Nanobody mutations against an Aeromicrobium N-acetyltransferase domain

The starting design is a nanobody that meets its target, an N-acetyltransferase domain-containing protein from Aeromicrobium, mainly through CDR2 and CDR3. All structures and binding changes here come from computation, and none has been observed in an experiment.

Target sequence: MAEIVTDRPADRRFELHVDGVLAGYVDYRVSGSEYALPHTRVLDQFGGRGLGTVLVVGALEQIAEQGGQVLPYCSFVPWVMRDRPDLAALVPEARRAEFGL

Starting nanobody: QVQLVESGGGLVQAGGSLRLSCAASGSLSSLDSVGWYRQAPGKQRDFLAVIFDFGDTIYADSVKGRFTISRDNAKNTAYLQMNSLKVEDTAVYYCAAKDEANYPYEYWGQGTQVTVSS

Numbering runs sequentially along each chain, without an antibody scheme. The binder's framework residue Phe47 and CDR2 residues Val50, Phe52 and Ile58 gather around Trp79 on a target helix. Binder Phe54 lies against target Val42 and Phe76, while Asp56 hydrogen-bonds to the backbone of target Gly48 and Arg49. In CDR3, Lys98 and Glu100 meet target Ser75. Each candidate is built from the best design so far, the incumbent, and compared with it.

The first candidate changes glutamate 100 to tyrosine and tyrosine 103 to lysine. Glu100 hydrogen-bonds to target His39 and Ser75, and Tyr103 rests against target Tyr73 and Phe99. With these mutations, the binder likely ranks below the incumbent. It has no reliable pose, so the new contacts are unknown, and neither mutation can be blamed alone.

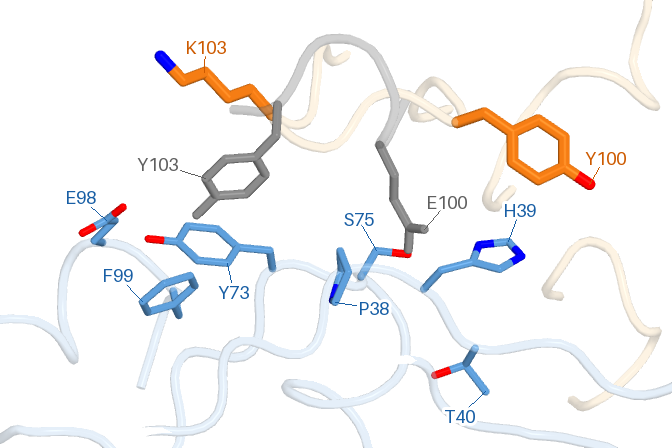
Glutamate 100 to tyrosine and tyrosine 103 to lysine near target His39, Tyr73, Ser75 and Phe99, with old side chains gray, new ones orange and target residues blue. The close-ups each come from a single predicted structure, whose polar contacts are dashed; a bond that most other predictions lack is treated as absent in the text.

The next mutation is isoleucine 58 to tyrosine, at a CDR2 position that touches only target Trp79. Following this change, the binder is predicted to bind more strongly, and it becomes the incumbent. Tyr58 keeps Trp79, reaches target Phe76 and hydrogen-bonds to target Thr53. The larger ring probably helps by covering both aromatic residues of the helix.

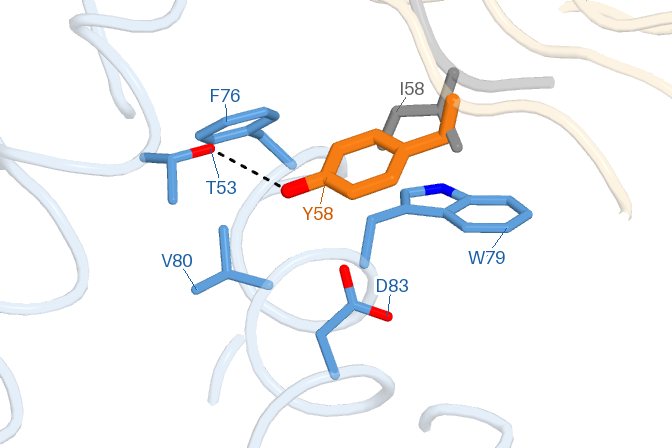
Isoleucine 58 to tyrosine, with target Thr53, Phe76 and Trp79.

Phenylalanine 54 to tyrosine adds a hydroxyl to a ring that sits against target Thr40, Val42 and Phe76, while the residue's backbone hydrogen-bonds to that of target Gly48. With this mutation, the modelled binder grips the target far worse, and no dependable pose emerges. The site may be too snug and nonpolar to accept the hydroxyl.

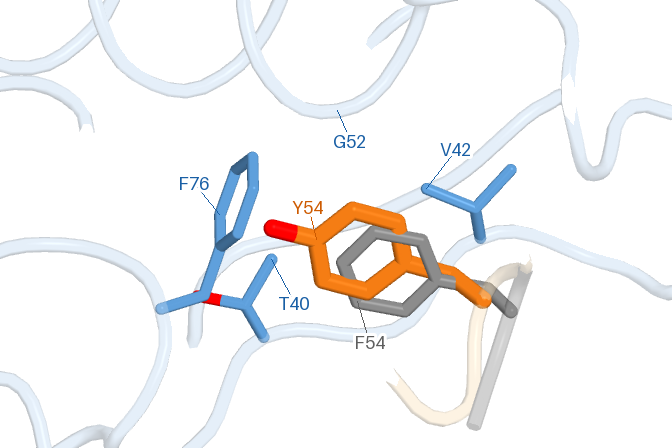
Phenylalanine 54 to tyrosine, laid onto the incumbent's pose beside target Thr40, Val42 and Phe76.

Aspartate 56 to leucine replaces a carboxylate that, in this incumbent, hydrogen-bonds to the backbone of target Gly50 and Gly52. The computed outcome is a greatly destabilized complex, with the binder's placement left uncertain. Leucine is similar in size but cannot accept hydrogen bonds, so it would probably cover those backbone amides without satisfying them.

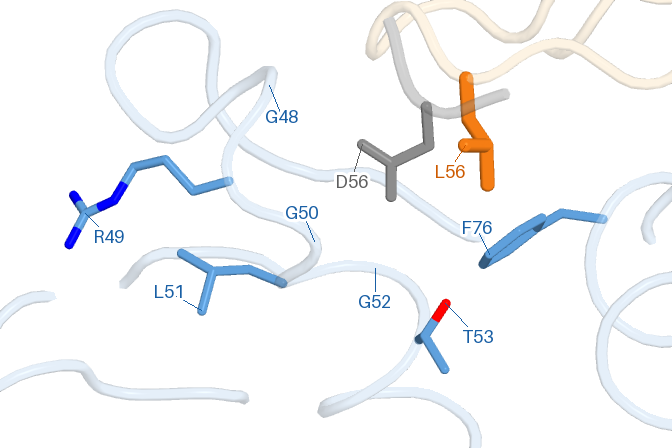
Aspartate 56 to leucine, with the target stretch from Gly48 to Thr53.

Another candidate pairs glycine 55 to lysine with tyrosine 103 to glycine. Gly55 only grazes target Gly48, whereas Tyr103 contacts target Tyr73 and Phe99 and hydrogen-bonds to target Glu98. What the pair does, in the prediction, is leave binding about as it was, and the incumbent stays. Lys55 skims target Gly47 and Gly48, and Gly103 makes no lasting contact. Tyr103 may be dispensable, although new contacts from binder Phe54 and Asp56 could be masking a cost.

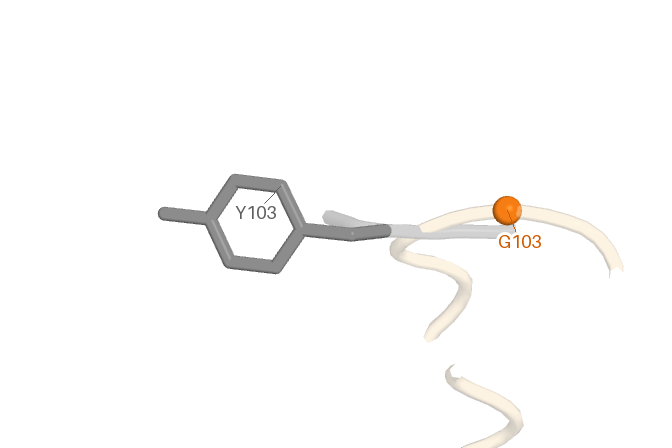
Tyrosine 103 to glycine, with the earlier binder laid onto the new pose and no target residue near enough to draw.

Aspartate 32 to glycine, in CDR1, comes with glycine 55 to serine. Asp32 lightly brushes target His39 and Ser75, as Gly55 does target Gly48. The predicted call is reduced binding. Gly32 has no stable contact, Ser55 hardly meets the target, and binder Tyr103 loses its hydrogen bond to target Glu98. These small shifts do not clearly explain the decline or assign it to either mutation.

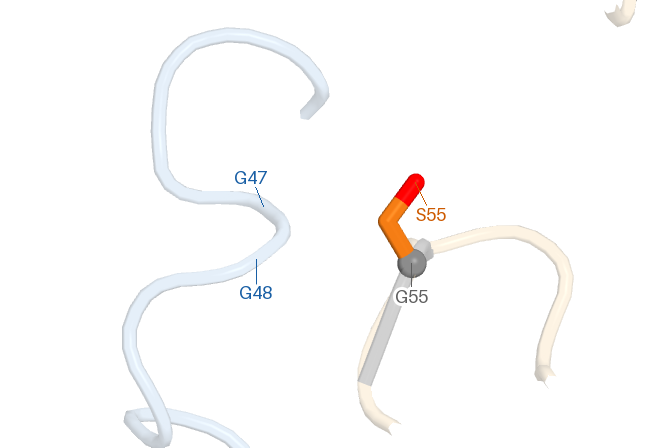
Glycine 55 to serine, with target Gly47 and Gly48.

Aspartate 56 to glutamate lengthens by one carbon the side chain that bonds to the backbone of target Gly50 and Gly52. With this mutation, the binder likely ranks far above the incumbent, and takes its place. Glu56 hydrogen-bonds to the backbone of target Gly52 and Thr53 and to the Thr53 side chain, and also touches target Phe76. Binder Tyr58 gives up its own bond to Thr53. The extra reach seems to seat the carboxylate at the start of a target helix, where free backbone amides welcome a negative charge.

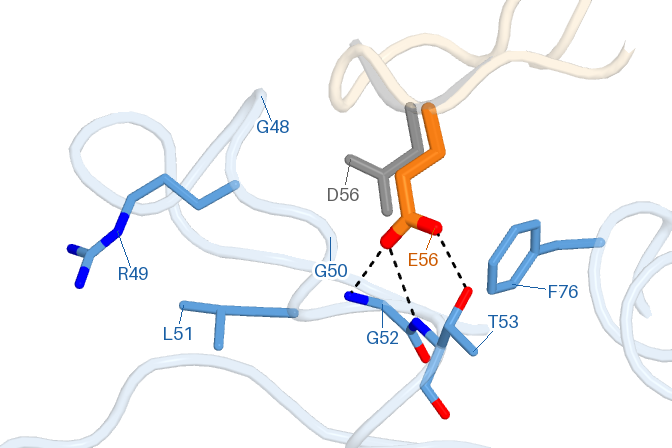
Aspartate 56 to glutamate, with target Gly50, Gly52, Thr53 and Phe76.

Glycine 55 to tyrosine puts a large ring at the position that grazes target Gly48. Following this mutation, the binder is expected to bind more strongly, and it becomes the incumbent. Tyr55 lies against target Gly47, whose lack of a side chain plausibly leaves a flat surface for the ring. The gain comes even though binder Tyr103 lets go of target Tyr73 and Glu98.

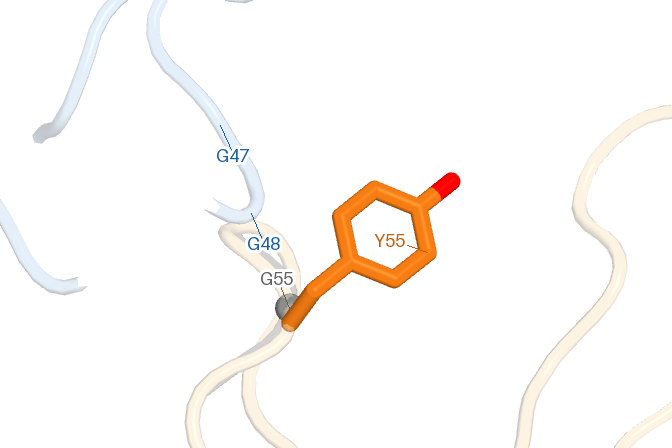
Glycine 55 to tyrosine, with target Gly47 and Gly48.

Phenylalanine 54 to aspartate is tried together with tyrosine 58 to phenylalanine. Phe54 now contacts target Thr40, Val42, Gly52 and Phe76, and Tyr58 covers target Phe76 and Trp79. With both mutations, the binder is predicted to grip far worse, and its pose cannot be trusted. A charge in the largely nonpolar site of Phe54 is the likelier cause, but the effect of Phe58 is not isolated.

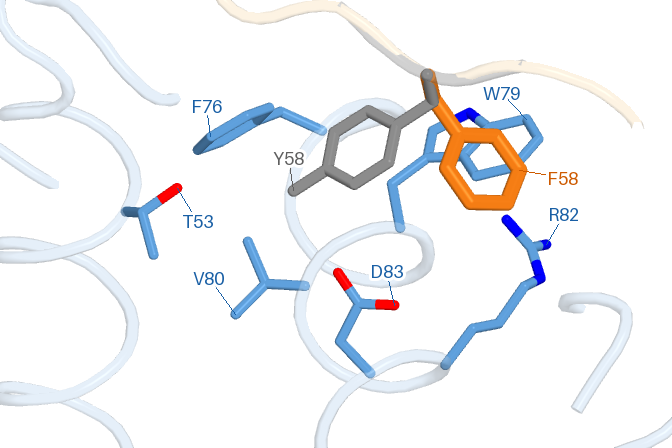
Tyrosine 58 to phenylalanine, laid onto the incumbent's pose beside target Phe76 and Trp79.

Tyrosine 58 to glutamine swaps the ring over target Phe76 and Trp79 for a flexible amide. The modelled outcome is a less stable complex. Gln58 retains Trp79 but loses Phe76, which probably accounts for the drop. Binder Tyr103 regains target Tyr73 and Glu98 without making up the difference.

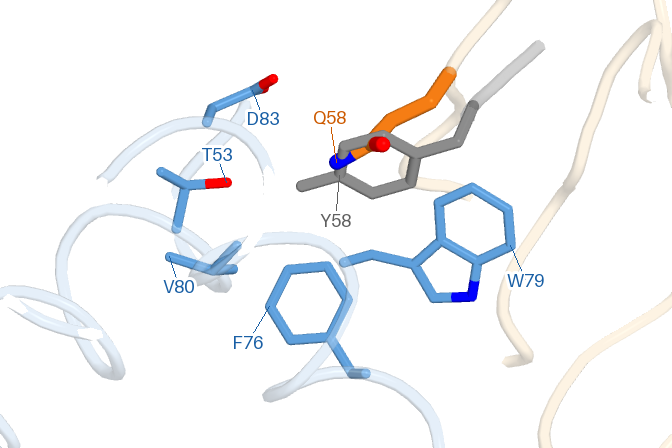
Tyrosine 58 to glutamine, with target Phe76 and Trp79.

Tyrosine 58 to asparagine puts a shorter amide over the same aromatic pair. What this does, by computation, is reduce binding sharply. Asn58 also contacts only target Trp79. The contacts do not show why it fares worse than glutamine, though it has less nonpolar surface to offer.

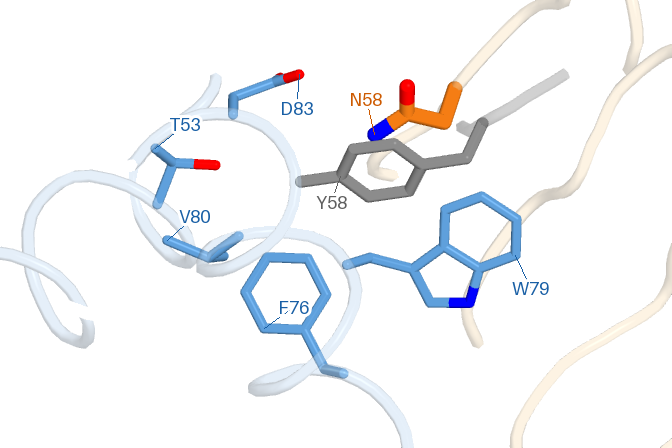
Tyrosine 58 to asparagine, with target Phe76 and Trp79.

Tyrosine 55 to glycine and tyrosine 58 to alanine together remove the rings that meet target Gly47, Phe76 and Trp79. The predicted call is much reduced binding. Gly55 is left just brushing target Gly48, and Ala58 scarcely reaches Trp79. The earlier single mutations suggest that both losses contribute, in unknown proportions.

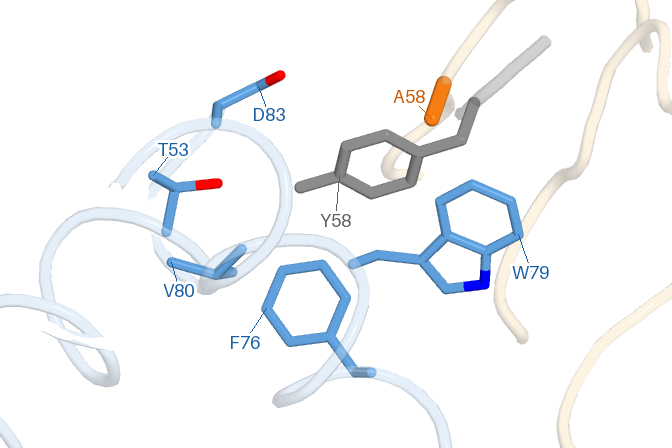
Tyrosine 58 to alanine, with target Phe76 and Trp79.

Phenylalanine 54 to arginine brings a long, positive side chain to the site formed by target Thr40, Val42, Gly52 and Phe76. With this mutation, the binder likely ranks far below the incumbent. No credible pose is found, consistent with a site that suits a plain ring and accommodates charge poorly.

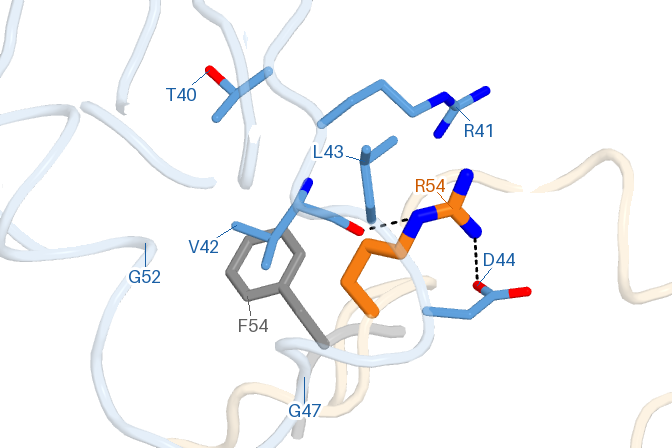
Phenylalanine 54 to arginine, with target Thr40, Val42, Asp44 and Gly52.

Aspartate 32 to tyrosine is combined with valine 50 to isoleucine. Asp32 makes only glancing contact with target His39, and Val50 touches target Trp79. Following these mutations, the binder is predicted to bind more strongly, and both pass into the new incumbent. Tyr32 settles against target His39 and Cys74 and hydrogen-bonds to the backbone of target Thr40, while Ile50 stays on Trp79. The new contacts point toward Tyr32, but a fuller fit by Ile50 could also contribute.

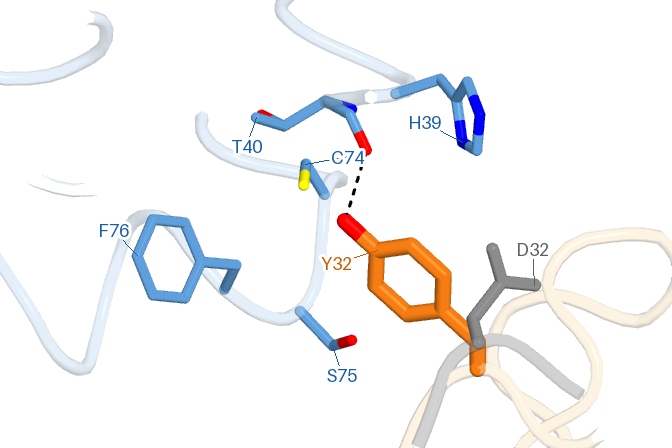
Aspartate 32 to tyrosine, with target His39, Thr40 and Cys74.

Tyrosine 58 to isoleucine restores the starting residue in place of the ring spanning target Phe76 and Trp79. With this reversal, the binder is computed to grip the target worse. Ile58 touches only Trp79, binder Phe52 loses target Ser75, and binder Tyr55 loses target Gly47. A hydrophobic side chain alone seems insufficient here if it cannot reach Phe76.

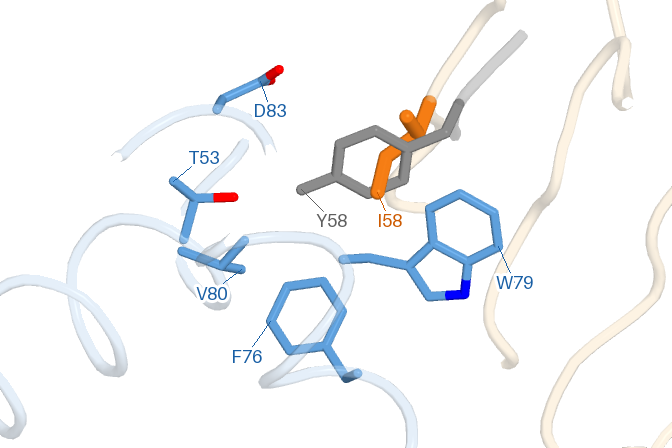
Tyrosine 58 to isoleucine, with target Phe76 and Trp79.

Glutamate 100 to aspartate shortens a CDR3 side chain that now simply rests against target His39. The predicted outcome is a complex of about the same stability, so the incumbent keeps Glu100. Asp100 trades that contact for a hydrogen bond to target Ser75, apparently an even exchange.

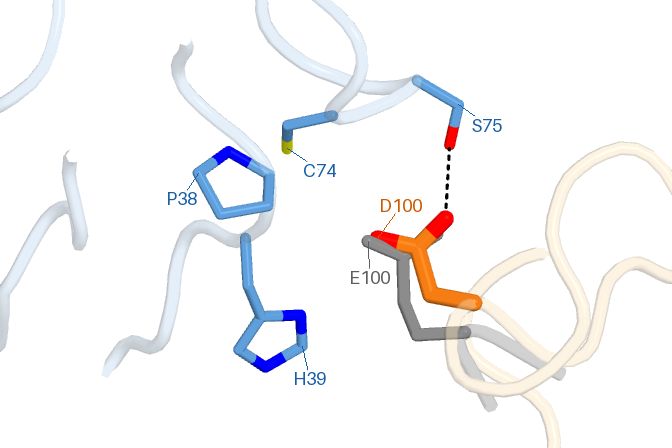
Glutamate 100 to aspartate, with target His39 and Ser75.

Phenylalanine 54 to leucine keeps a nonpolar side chain at the position contacting target Val42, Gly52 and Phe76. What it does in the model is reduce binding severely, leaving no well-defined pose. Taken with tyrosine and arginine, this suggests the site needs the size and flat shape of phenylalanine as well as its hydrophobicity.

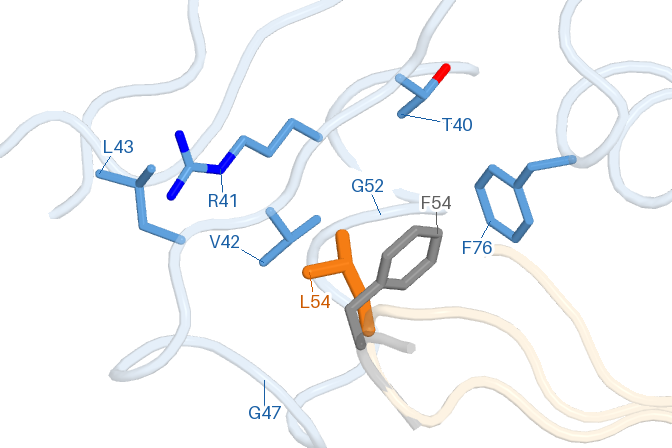
Phenylalanine 54 to leucine, laid onto the incumbent's pose beside target Val42, Gly52 and Phe76.

Phenylalanine 52 to leucine makes the same exchange at the CDR2 ring that spans target Ser75, Phe76 and Trp79. The predicted call is greatly reduced binding. Leu52 holds only Phe76, and binder Tyr55 slips off target Gly47. The ring probably both covers the helix and helps hold the CDR2 loop in position.

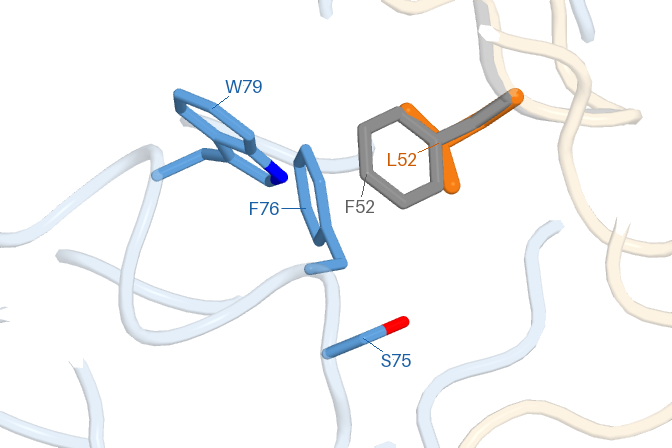
Phenylalanine 52 to leucine, with target Ser75, Phe76 and Trp79.

The best design overall carries aspartate 32 to tyrosine, valine 50 to isoleucine, glycine 55 to tyrosine, aspartate 56 to glutamate and isoleucine 58 to tyrosine. It is predicted to bind far better than the start, with a confidently modelled interface.

Final nanobody: QVQLVESGGGLVQAGGSLRLSCAASGSLSSLYSVGWYRQAPGKQRDFLAIIFDFYETYYADSVKGRFTISRDNAKNTAYLQMNSLKVEDTAVYYCAAKDEANYPYEYWGQGTQVTVSS

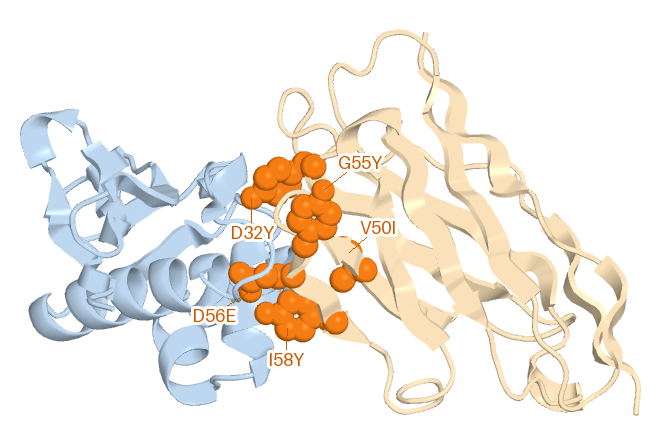
The whole final complex, with the target pale blue, the binder pale orange and side chains that differ from the start as orange spheres.

The predictions favor an interface carried by CDR2, with aromatic cover over target Phe76 and Trp79. That means phenylalanine at binder position 52 and tyrosine at 58, with Phe47 and Ile50 alongside on Trp79. Position 54 calls for phenylalanine against target Val42, Gly52 and Phe76, with its backbone bonded to target Gly48. Position 56 calls for a carboxylate, preferably glutamate, which reaches the backbone of target Leu51, Gly52 and Thr53.

Around that core, the predictions favor tyrosine at binder position 55 over target Gly47 and, as a pair, Tyr32 and Ile50. CDR3 appears less demanding, since either acid serves at 100 and Tyr103 ends without a steady contact, though replacing both residues at once fares worse. The changes to avoid are any of the tested replacements for Phe54, leucine at 52 or 56, and side chains at 58 that fall short of target Phe76.